# Mutating a nanobody against an Hpt domain-containing protein

The starting design was a nanobody (VHH) that rested CDR2 and CDR3 on a mostly helical surface of an Hpt domain-containing protein from Alphaproteobacteria. All structures and outcomes here are model predictions, so experiments might show something different.

Target: MTSESTWDESIVLDVAHLDGYTGGDTELAREVLKIFIDNAPSYLADLGDADCQSWRSSAHKLKGAARGIGAWRLARAAERAEFLGEPAANDDRRVAILKEMSARLEQLKERIQSF

Starting nanobody: QVQLQESGGGLVAAGGSLRLSCAASGNISTPLPMGWYRQAPGKERELVASILILGYAYYADSVKGRFTISRDNAKNTVYLAMASLKPEDTAVYYCAANTDLAAVLNFGREEGYAYWGQGTQVTVSS

Modelled complex:
């Protein structure tokens, strides 16, 4: 992990980014956030079950979705998971990053409740 | 995998109404963004309407005010109510659904649809 994106990792949800992405349409923004929250837990579970060959692509999917809505904090954790490449199933780094992503996903869920 | 089955097509006089249904089945754990496309003879397939999981809908300009898309999440079914039908609406109508998290961030629009139905013919006579 030597070159990370320039995203501000402290931002749980960039509302300005999301607003720009949805053209200022609040109902559409609620749809996008709902779709994300409904699907992200299963993508995280799939990542946890991934073999070494599918790990990178599984992490990439969650990173892309988080980036799309402006969830920079979660996106950075997903990027770090992606940078592990093809870690063996017993690699302690898998356990550590999955725990971090779960925590950041919970922070995002809480933030979305106040949206 | 998700399977889509359209129904409700047929022959109708101009000015008439018709209601298409699309039932989704298979490995579905959450409602999916879905839409209707149509293809007239000699033309490219075009978006007619799409609907997101909370009911947000998009319509092609050519059908606004005449067509209404709706969904019943308990039945995993999407409907297209077509009113004031014109001969120009004659086409095969296809149901489509989105399943990838990254693809659904295209707002359930044309891109990212992974599943397609077989189509149902709608013919509007003058």
């Amino acid at each position: 992990m030597t070159s990370e994106s320039t995203w501000d990792e402290s931002i749980v949800l960039d509302v300005a980014h999301l607003d720009g992405y949805t053209g200022g349409d609040t109902e559409l923004a609620r749809e996008v956030l709902k779709i994300f929250i409904d699907n992200a837990p299963s993508y995280l579970a799939d990542l946890g079950d991934a073999d070494c060959q599918s790990w990178r692509s599984s992490a990439h999917k969650l990173k892309g979705a988080a980036r799309g809505i402006g969830a920079w904090r979660l996106a950075r954790a997903a990027e770090r998971a992606e940078f592990l490449g093809e870690p063996a199933a017993n690699d302690d780094r898998r356990v550590a990053i999955l725990k971090e992503m779960s925590a950041r996903l919970e922070q995002l869920k809480e933030r979305i409740q106040s949206f | 995998q998700v399977q889509l089955q359209e129904s409700g097509g047929g022959l109708v006089a101009a000015g008439g109404s018709l209601r298409l249904s699309c039932a989704a089945s298979g490995n579905i754990s959450t409602p999916l963004p879905m839409g209707w496309y149509r293809q007239a003879p000699g033309k490219e397939r075009e978006l007619v309407a799409s609907i997101l999981i909370l009911g947000y809908a998009y319509y092609a300009d050519s059908v606004k005010g005449r067509f209404t898309i709706s969904r019943d999440n308990a039945k995993n079914t999407v409907y297209l109510a077509m009113a004031s039908l014109k001969p120009e609406d004659t086409a095969v109508y296809y149901c489509a659904a989105n399943t990838d998290l990254a693809a659904v961030l295209n707002f359930g629009r044309e891109e990212g649809y992974a599943y397609w139905g077989q189509g149902t013919q709608v013919t509007v006579s003058s």

Numbering is sequential along each chain, with no antibody scheme. Binder residues L52 to Y56 in CDR2 gathered around target E31, largely through backbone hydrogen bonds. In CDR3, binder L101, V104, L105 and F107 covered a greasier patch that included target Y21, L28, I35, F36, Y43 and A65. This design was the first baseline.

## F107->D

Binder F107, which lay against target Y21 and L28, became aspartate. Predicted binding was far weaker than for the baseline. No reliable pose emerged, probably because a small, charged side chain suited those hydrophobic neighbours poorly.

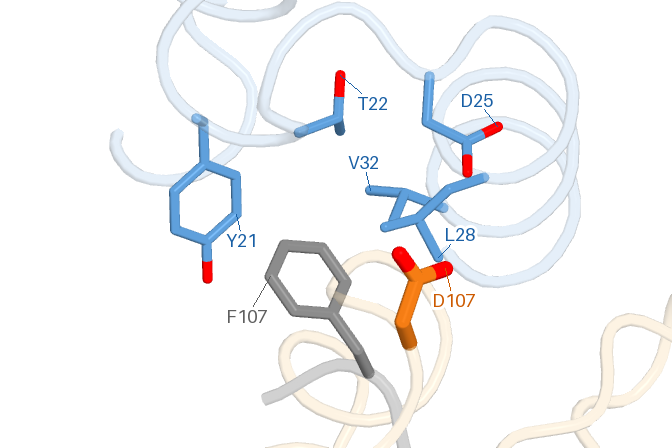
F107->D overlaid on the earlier pose, with the old side chain gray, the new one orange, and target residues including Y21 and L28 blue. Dashes in these pictures mark polar contacts in a single prediction; the text counts only contacts that most of the models share.

## N98->D

Binder N98 in CDR3 had no steady contact with the target. With aspartate there, the nanobody was expected to bind far worse. Its placement became uncertain, and the contacts did not explain why.

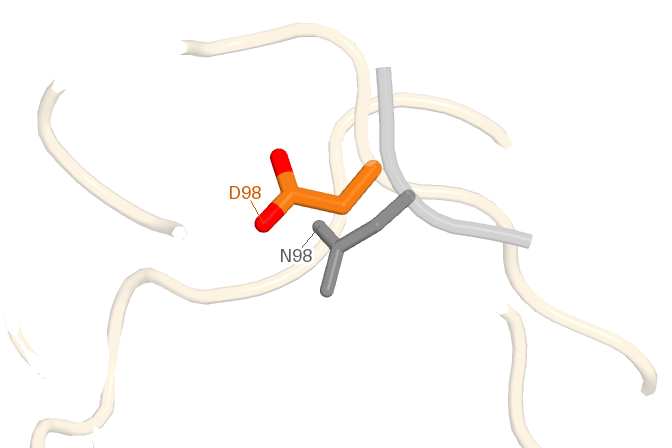
N98->D, with no target residue near enough to draw.

## L101->D

Binder L101 sat among target F36, N39, Y43 and A65, its backbone hydrogen-bonded to Y43. With aspartate instead, the modelled interaction was strongly disfavoured. The pose was unreliable, plausibly reflecting the cost of burying a carboxylate.

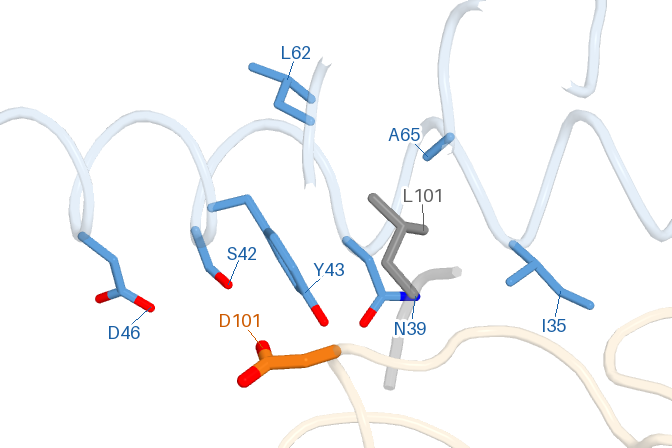
L101->D overlaid on the earlier pose, near target N39, Y43 and A65.

## L52->R and F107->A

This design put arginine at binder L52, which touched target E31, and alanine at binder F107, which touched target Y21 and L28. The computed complex weakened greatly. No trustworthy pose showed an arginine salt bridge to E31. Losing the ring may have hurt, but neither mutation was tested alone.

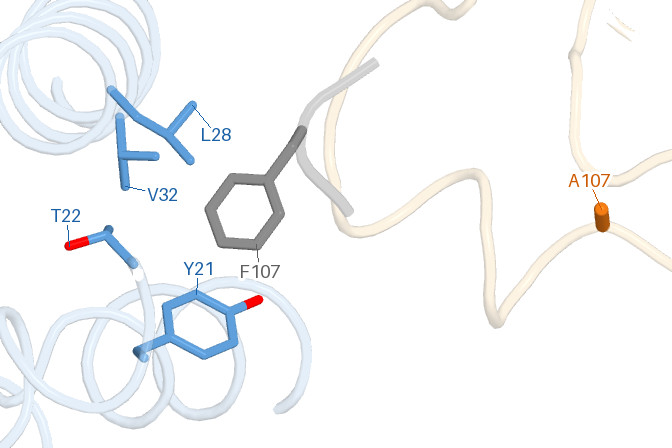
F107->A overlaid on the earlier pose, near target Y21 and L28.

## Y56->K and L101->Y

Binder Y56 hydrogen-bonded to target D25 and lay along E27, L28 and E31. It became lysine, while binder L101, beside target F36 and Y43, became tyrosine. Predicted affinity fell far below the baseline's, with no dependable pose. Lysine may have given up useful ring packing, or tyrosine may have crowded the leucine's site.

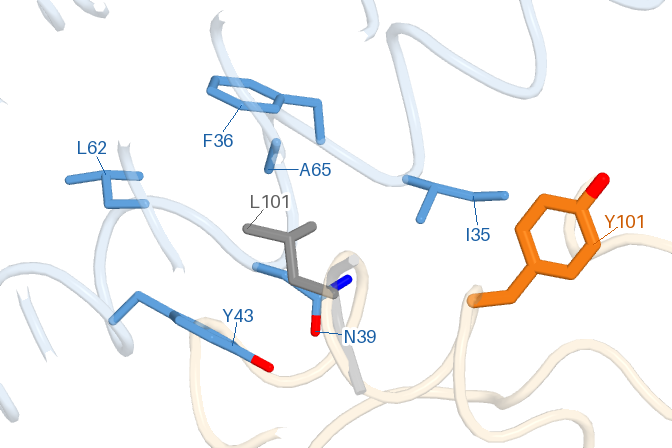
L101->Y overlaid on the earlier pose, near target F36, Y43 and A65.

## I53->Y and L105->M

Binder I53 touched target K34 and I35, and binder L105 touched target A65. Their backbones bonded to target E31 and Y21, respectively. With tyrosine at 53 and methionine at 105, the nanobody was expected to bind worse. Its placement was uncertain, and either larger side chain could have disturbed the fit.

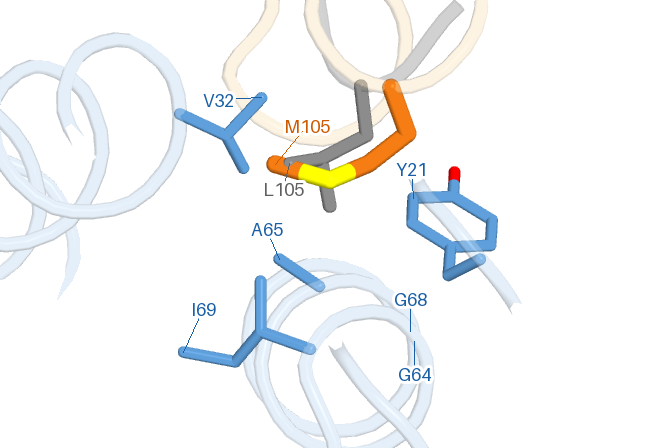
L105->M near target Y21, V32, A65 and I69.

## Y56->M and F107->V

Binder Y56 and F107, both resting on target L28, became methionine and valine. The modelled interaction was heavily disfavoured, and no convincing pose remained. Hydrophobic character alone apparently could not replace both rings.

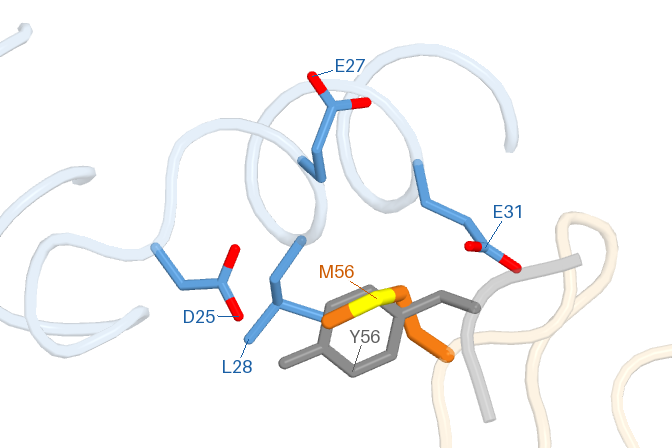
Y56->M near target D25, E27, L28 and E31.

## L54->P and F107->Y

Binder L54 touched target R30, E31 and K34, with a backbone hydrogen bond to E31. It became proline, while binder F107, against target Y21 and L28, became tyrosine. The predicted complex weakened sharply and lacked a reliable pose. Proline has no backbone NH to offer E31, a plausible cause, although the added hydroxyl could also have contributed.

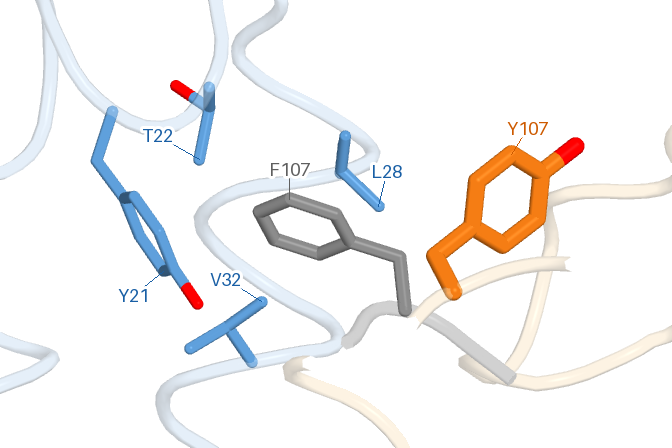
F107->Y overlaid on the earlier pose, near target Y21 and L28.

## Y56->W

Tryptophan replaced binder Y56, the hydrogen-bond partner of target D25. Computed binding was much weaker than for the baseline, and the pose was doubtful. The larger ring perhaps could not match tyrosine's fit or its reach to D25.

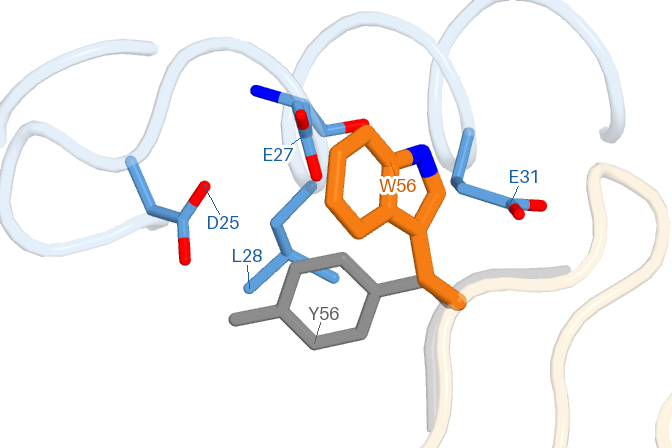
Y56->W overlaid on the earlier pose, near target D25, L28 and E31.

## Y56->H

Binder Y56, lying between target D25 and E31, next became histidine. This nanobody was expected to bind far worse and could not be placed reliably. Histidine can form hydrogen bonds, but it may have been too short and polar here.

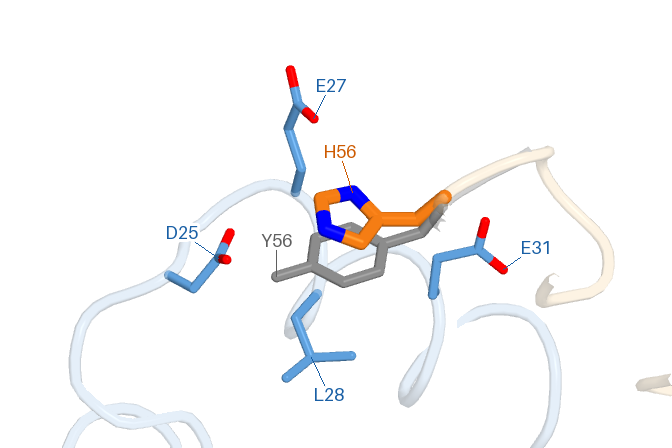
Y56->H overlaid on the earlier pose, near target D25, L28 and E31.

## L101->I

Binder L101, nestled against target F36, N39, Y43 and A65, became isoleucine. The predicted interaction was essentially unaffected. I101 kept those contacts and the backbone bond to Y43, and added target A40, while binder V104 gained a backbone bond to target Y21. The site seemed to accept either isomer, and the baseline kept leucine.

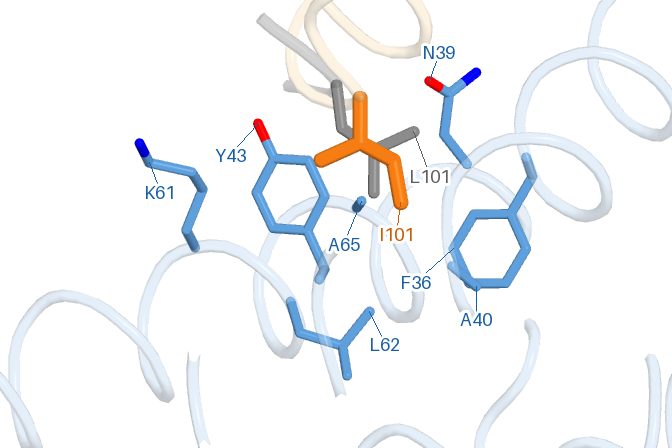
L101->I among target F36, N39, A40, Y43 and A65.

## L52->N and Y56->K

Binder L52 and Y56, both touching target E31, became asparagine and lysine. The modelled complex weakened greatly, with no credible pose. As in the earlier lysine design, adding positive charge beside acidic residues was apparently not enough, though a second mutation again clouded the cause.

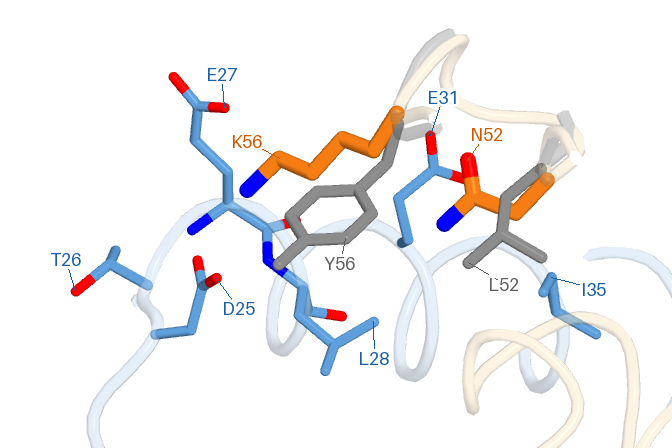
Y56->K and L52->N overlaid on the earlier pose, near target D25, E27, E31 and I35.

## L54->Y

Binder L54, against target R30, E31 and K34, became tyrosine. Predicted affinity rose, and this became the baseline. Y54 kept the backbone bond to target E31, packed against E31, K34 and I35, and hydrogen-bonded to D38. Its longer reach and polar tip probably helped. Elsewhere, binder L52 picked up target I35, while binder F107 lost target Y21.

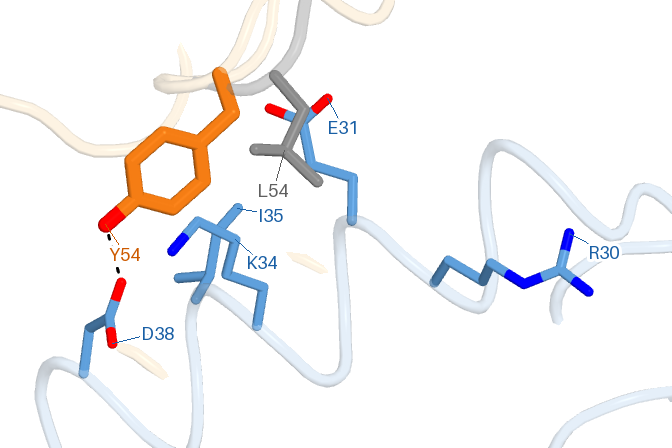
L54->Y near target E31, K34, I35 and D38.

## Y54->R

Arginine replaced the new binder Y54, which spanned target E31 to D38. The nanobody was expected to bind far worse, and its pose became uncertain. Arginine could in principle pair with D38, but it may have packed poorly or been repelled by target K34.

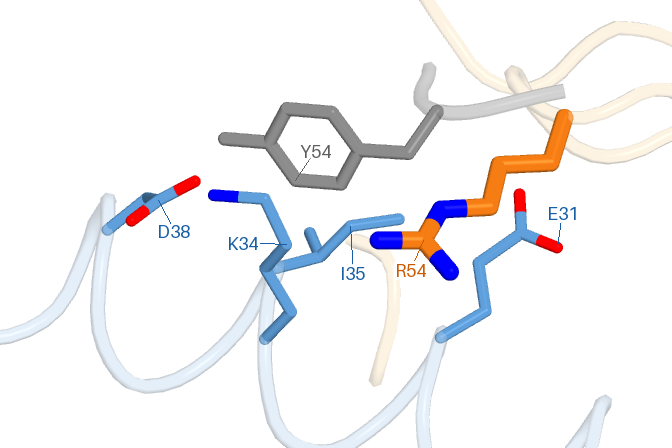
Y54->R near target E31, K34, I35 and D38.

## G108->R

Binder G108 in CDR3 made no lasting target contact. With arginine there, the modelled interaction was favoured, and R108 joined Y54 in the baseline. It hydrogen-bonded to the backbone of target Y21, suggesting that the long side chain supplied an anchor glycine could not.

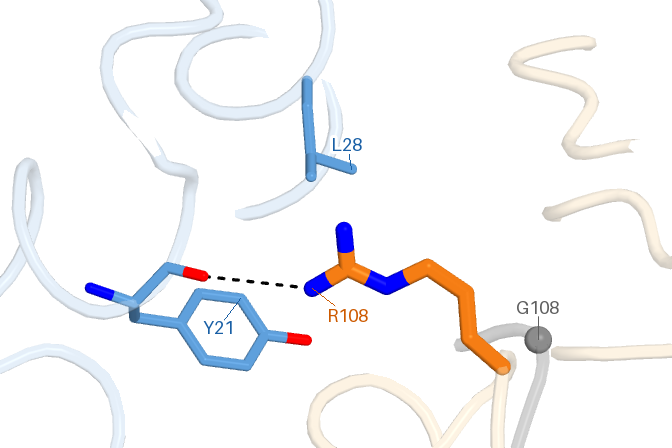
G108->R near target Y21 and L28.

## Y54->L

Binder Y54, touching target E31, K34, I35 and D38, reverted to leucine with R108 still present. The computed complex weakened greatly. L54 held on to E31 and K34 but missed I35 and D38, and binder L32 and L52 also lost target I35. That supported a role for both tyrosine's ring and its hydroxyl.

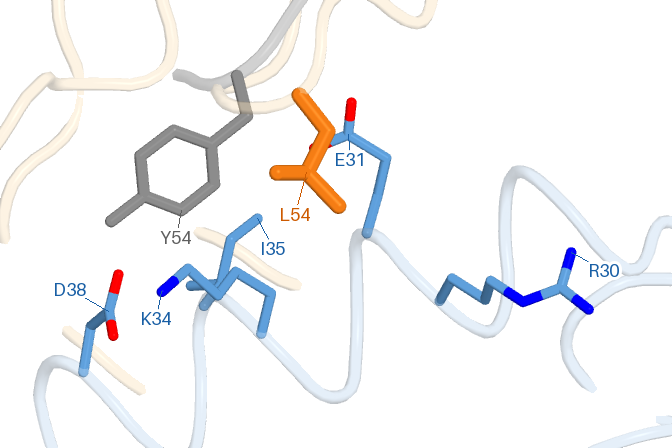
Y54->L near target E31, K34, I35 and D38.

## T99->F and N106->Y

Binder T99 only grazed target Y43, and binder N106 only grazed target Y21. They became phenylalanine and tyrosine. Predicted binding was stronger than for the baseline, so both were carried forward.

F99 remained marginal, whereas Y106 packed against target Y21 and hydrogen-bonded to it. Binder L105 gained target V32 and I69, although it and binder V104 lost their backbone bonds to Y21. Better packing in this region may explain the gain, but neither mutation was isolated.

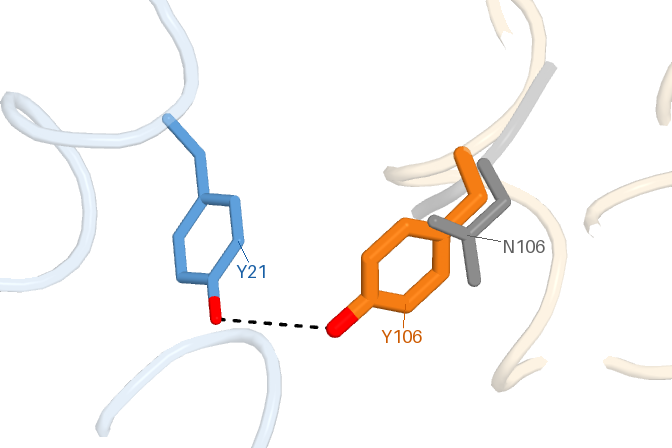
N106->Y beside target Y21.

## L101->P

Binder L101 now touched target I35, F36, N39, A40, Y43 and A65, with its backbone still bonded to Y43. With proline there, the nanobody was expected to bind far worse. P101 retained only packing against N39 and Y43. Its compact ring probably underfilled the site and disrupted the backbone bond.

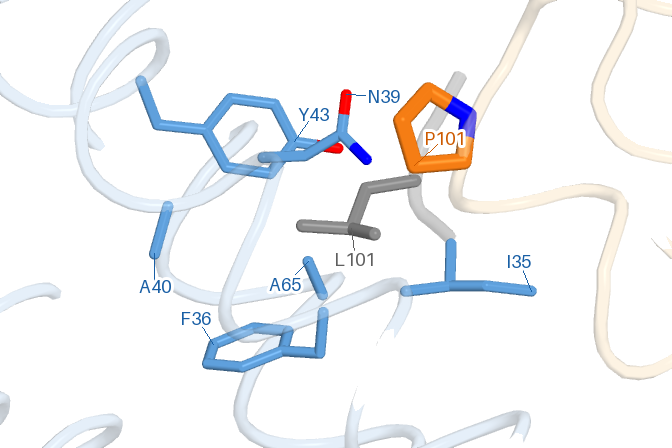
L101->P near target F36, N39, Y43 and A65.

## The resulting design and the target's preferences

The best design carried L54->Y, T99->F, N106->Y and G108->R. It was predicted to bind far better than the start, with a confidently modelled interface.

Final nanobody: QVQLQESGGGLVAAGGSLRLSCAASGNISTPLPMGWYRQAPGKERELVASILIYGYAYYADSVKGRFTISRDNAKNTVYLAMASLKPEDTAVYYCAANFDLAAVLYFRREEGYAYWGQGTQVTVSS

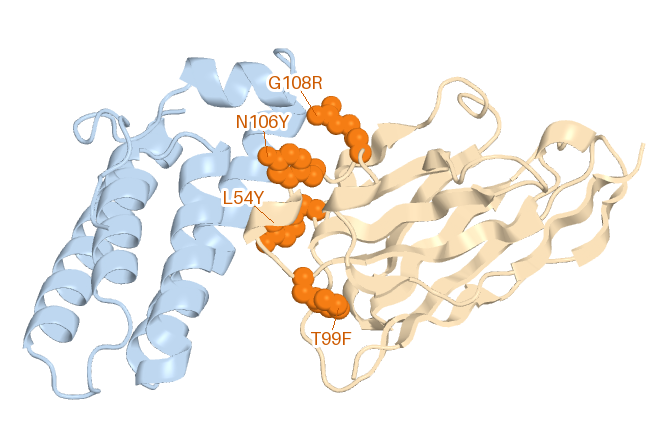
The final complex, with the target pale blue, the binder pale orange and the mutated side chains as orange spheres.

In CDR2, the predictions favoured backbone hydrogen bonds to target E31, flanked by binder tyrosines at 54 and 56 that reached target D38 and D25. In CDR3, they favoured leucine or isoleucine at 101 against target F36, Y43 and A65, and phenylalanine at 107 against target L28, with binder V104 and L105 supplying further hydrophobic packing. Arginine at 108 and tyrosine at 106 (tested only alongside F99) added hydrogen bonds to target Y21.

They disfavoured aspartate at binder positions 98, 101 and 107, proline at 101, arginine or leucine at 54, and every design that replaced Y56 or F107. Overall, they rewarded keeping the hydrophobic core and backbone bonds while extending long, hydrogen-bonding side chains toward its edges.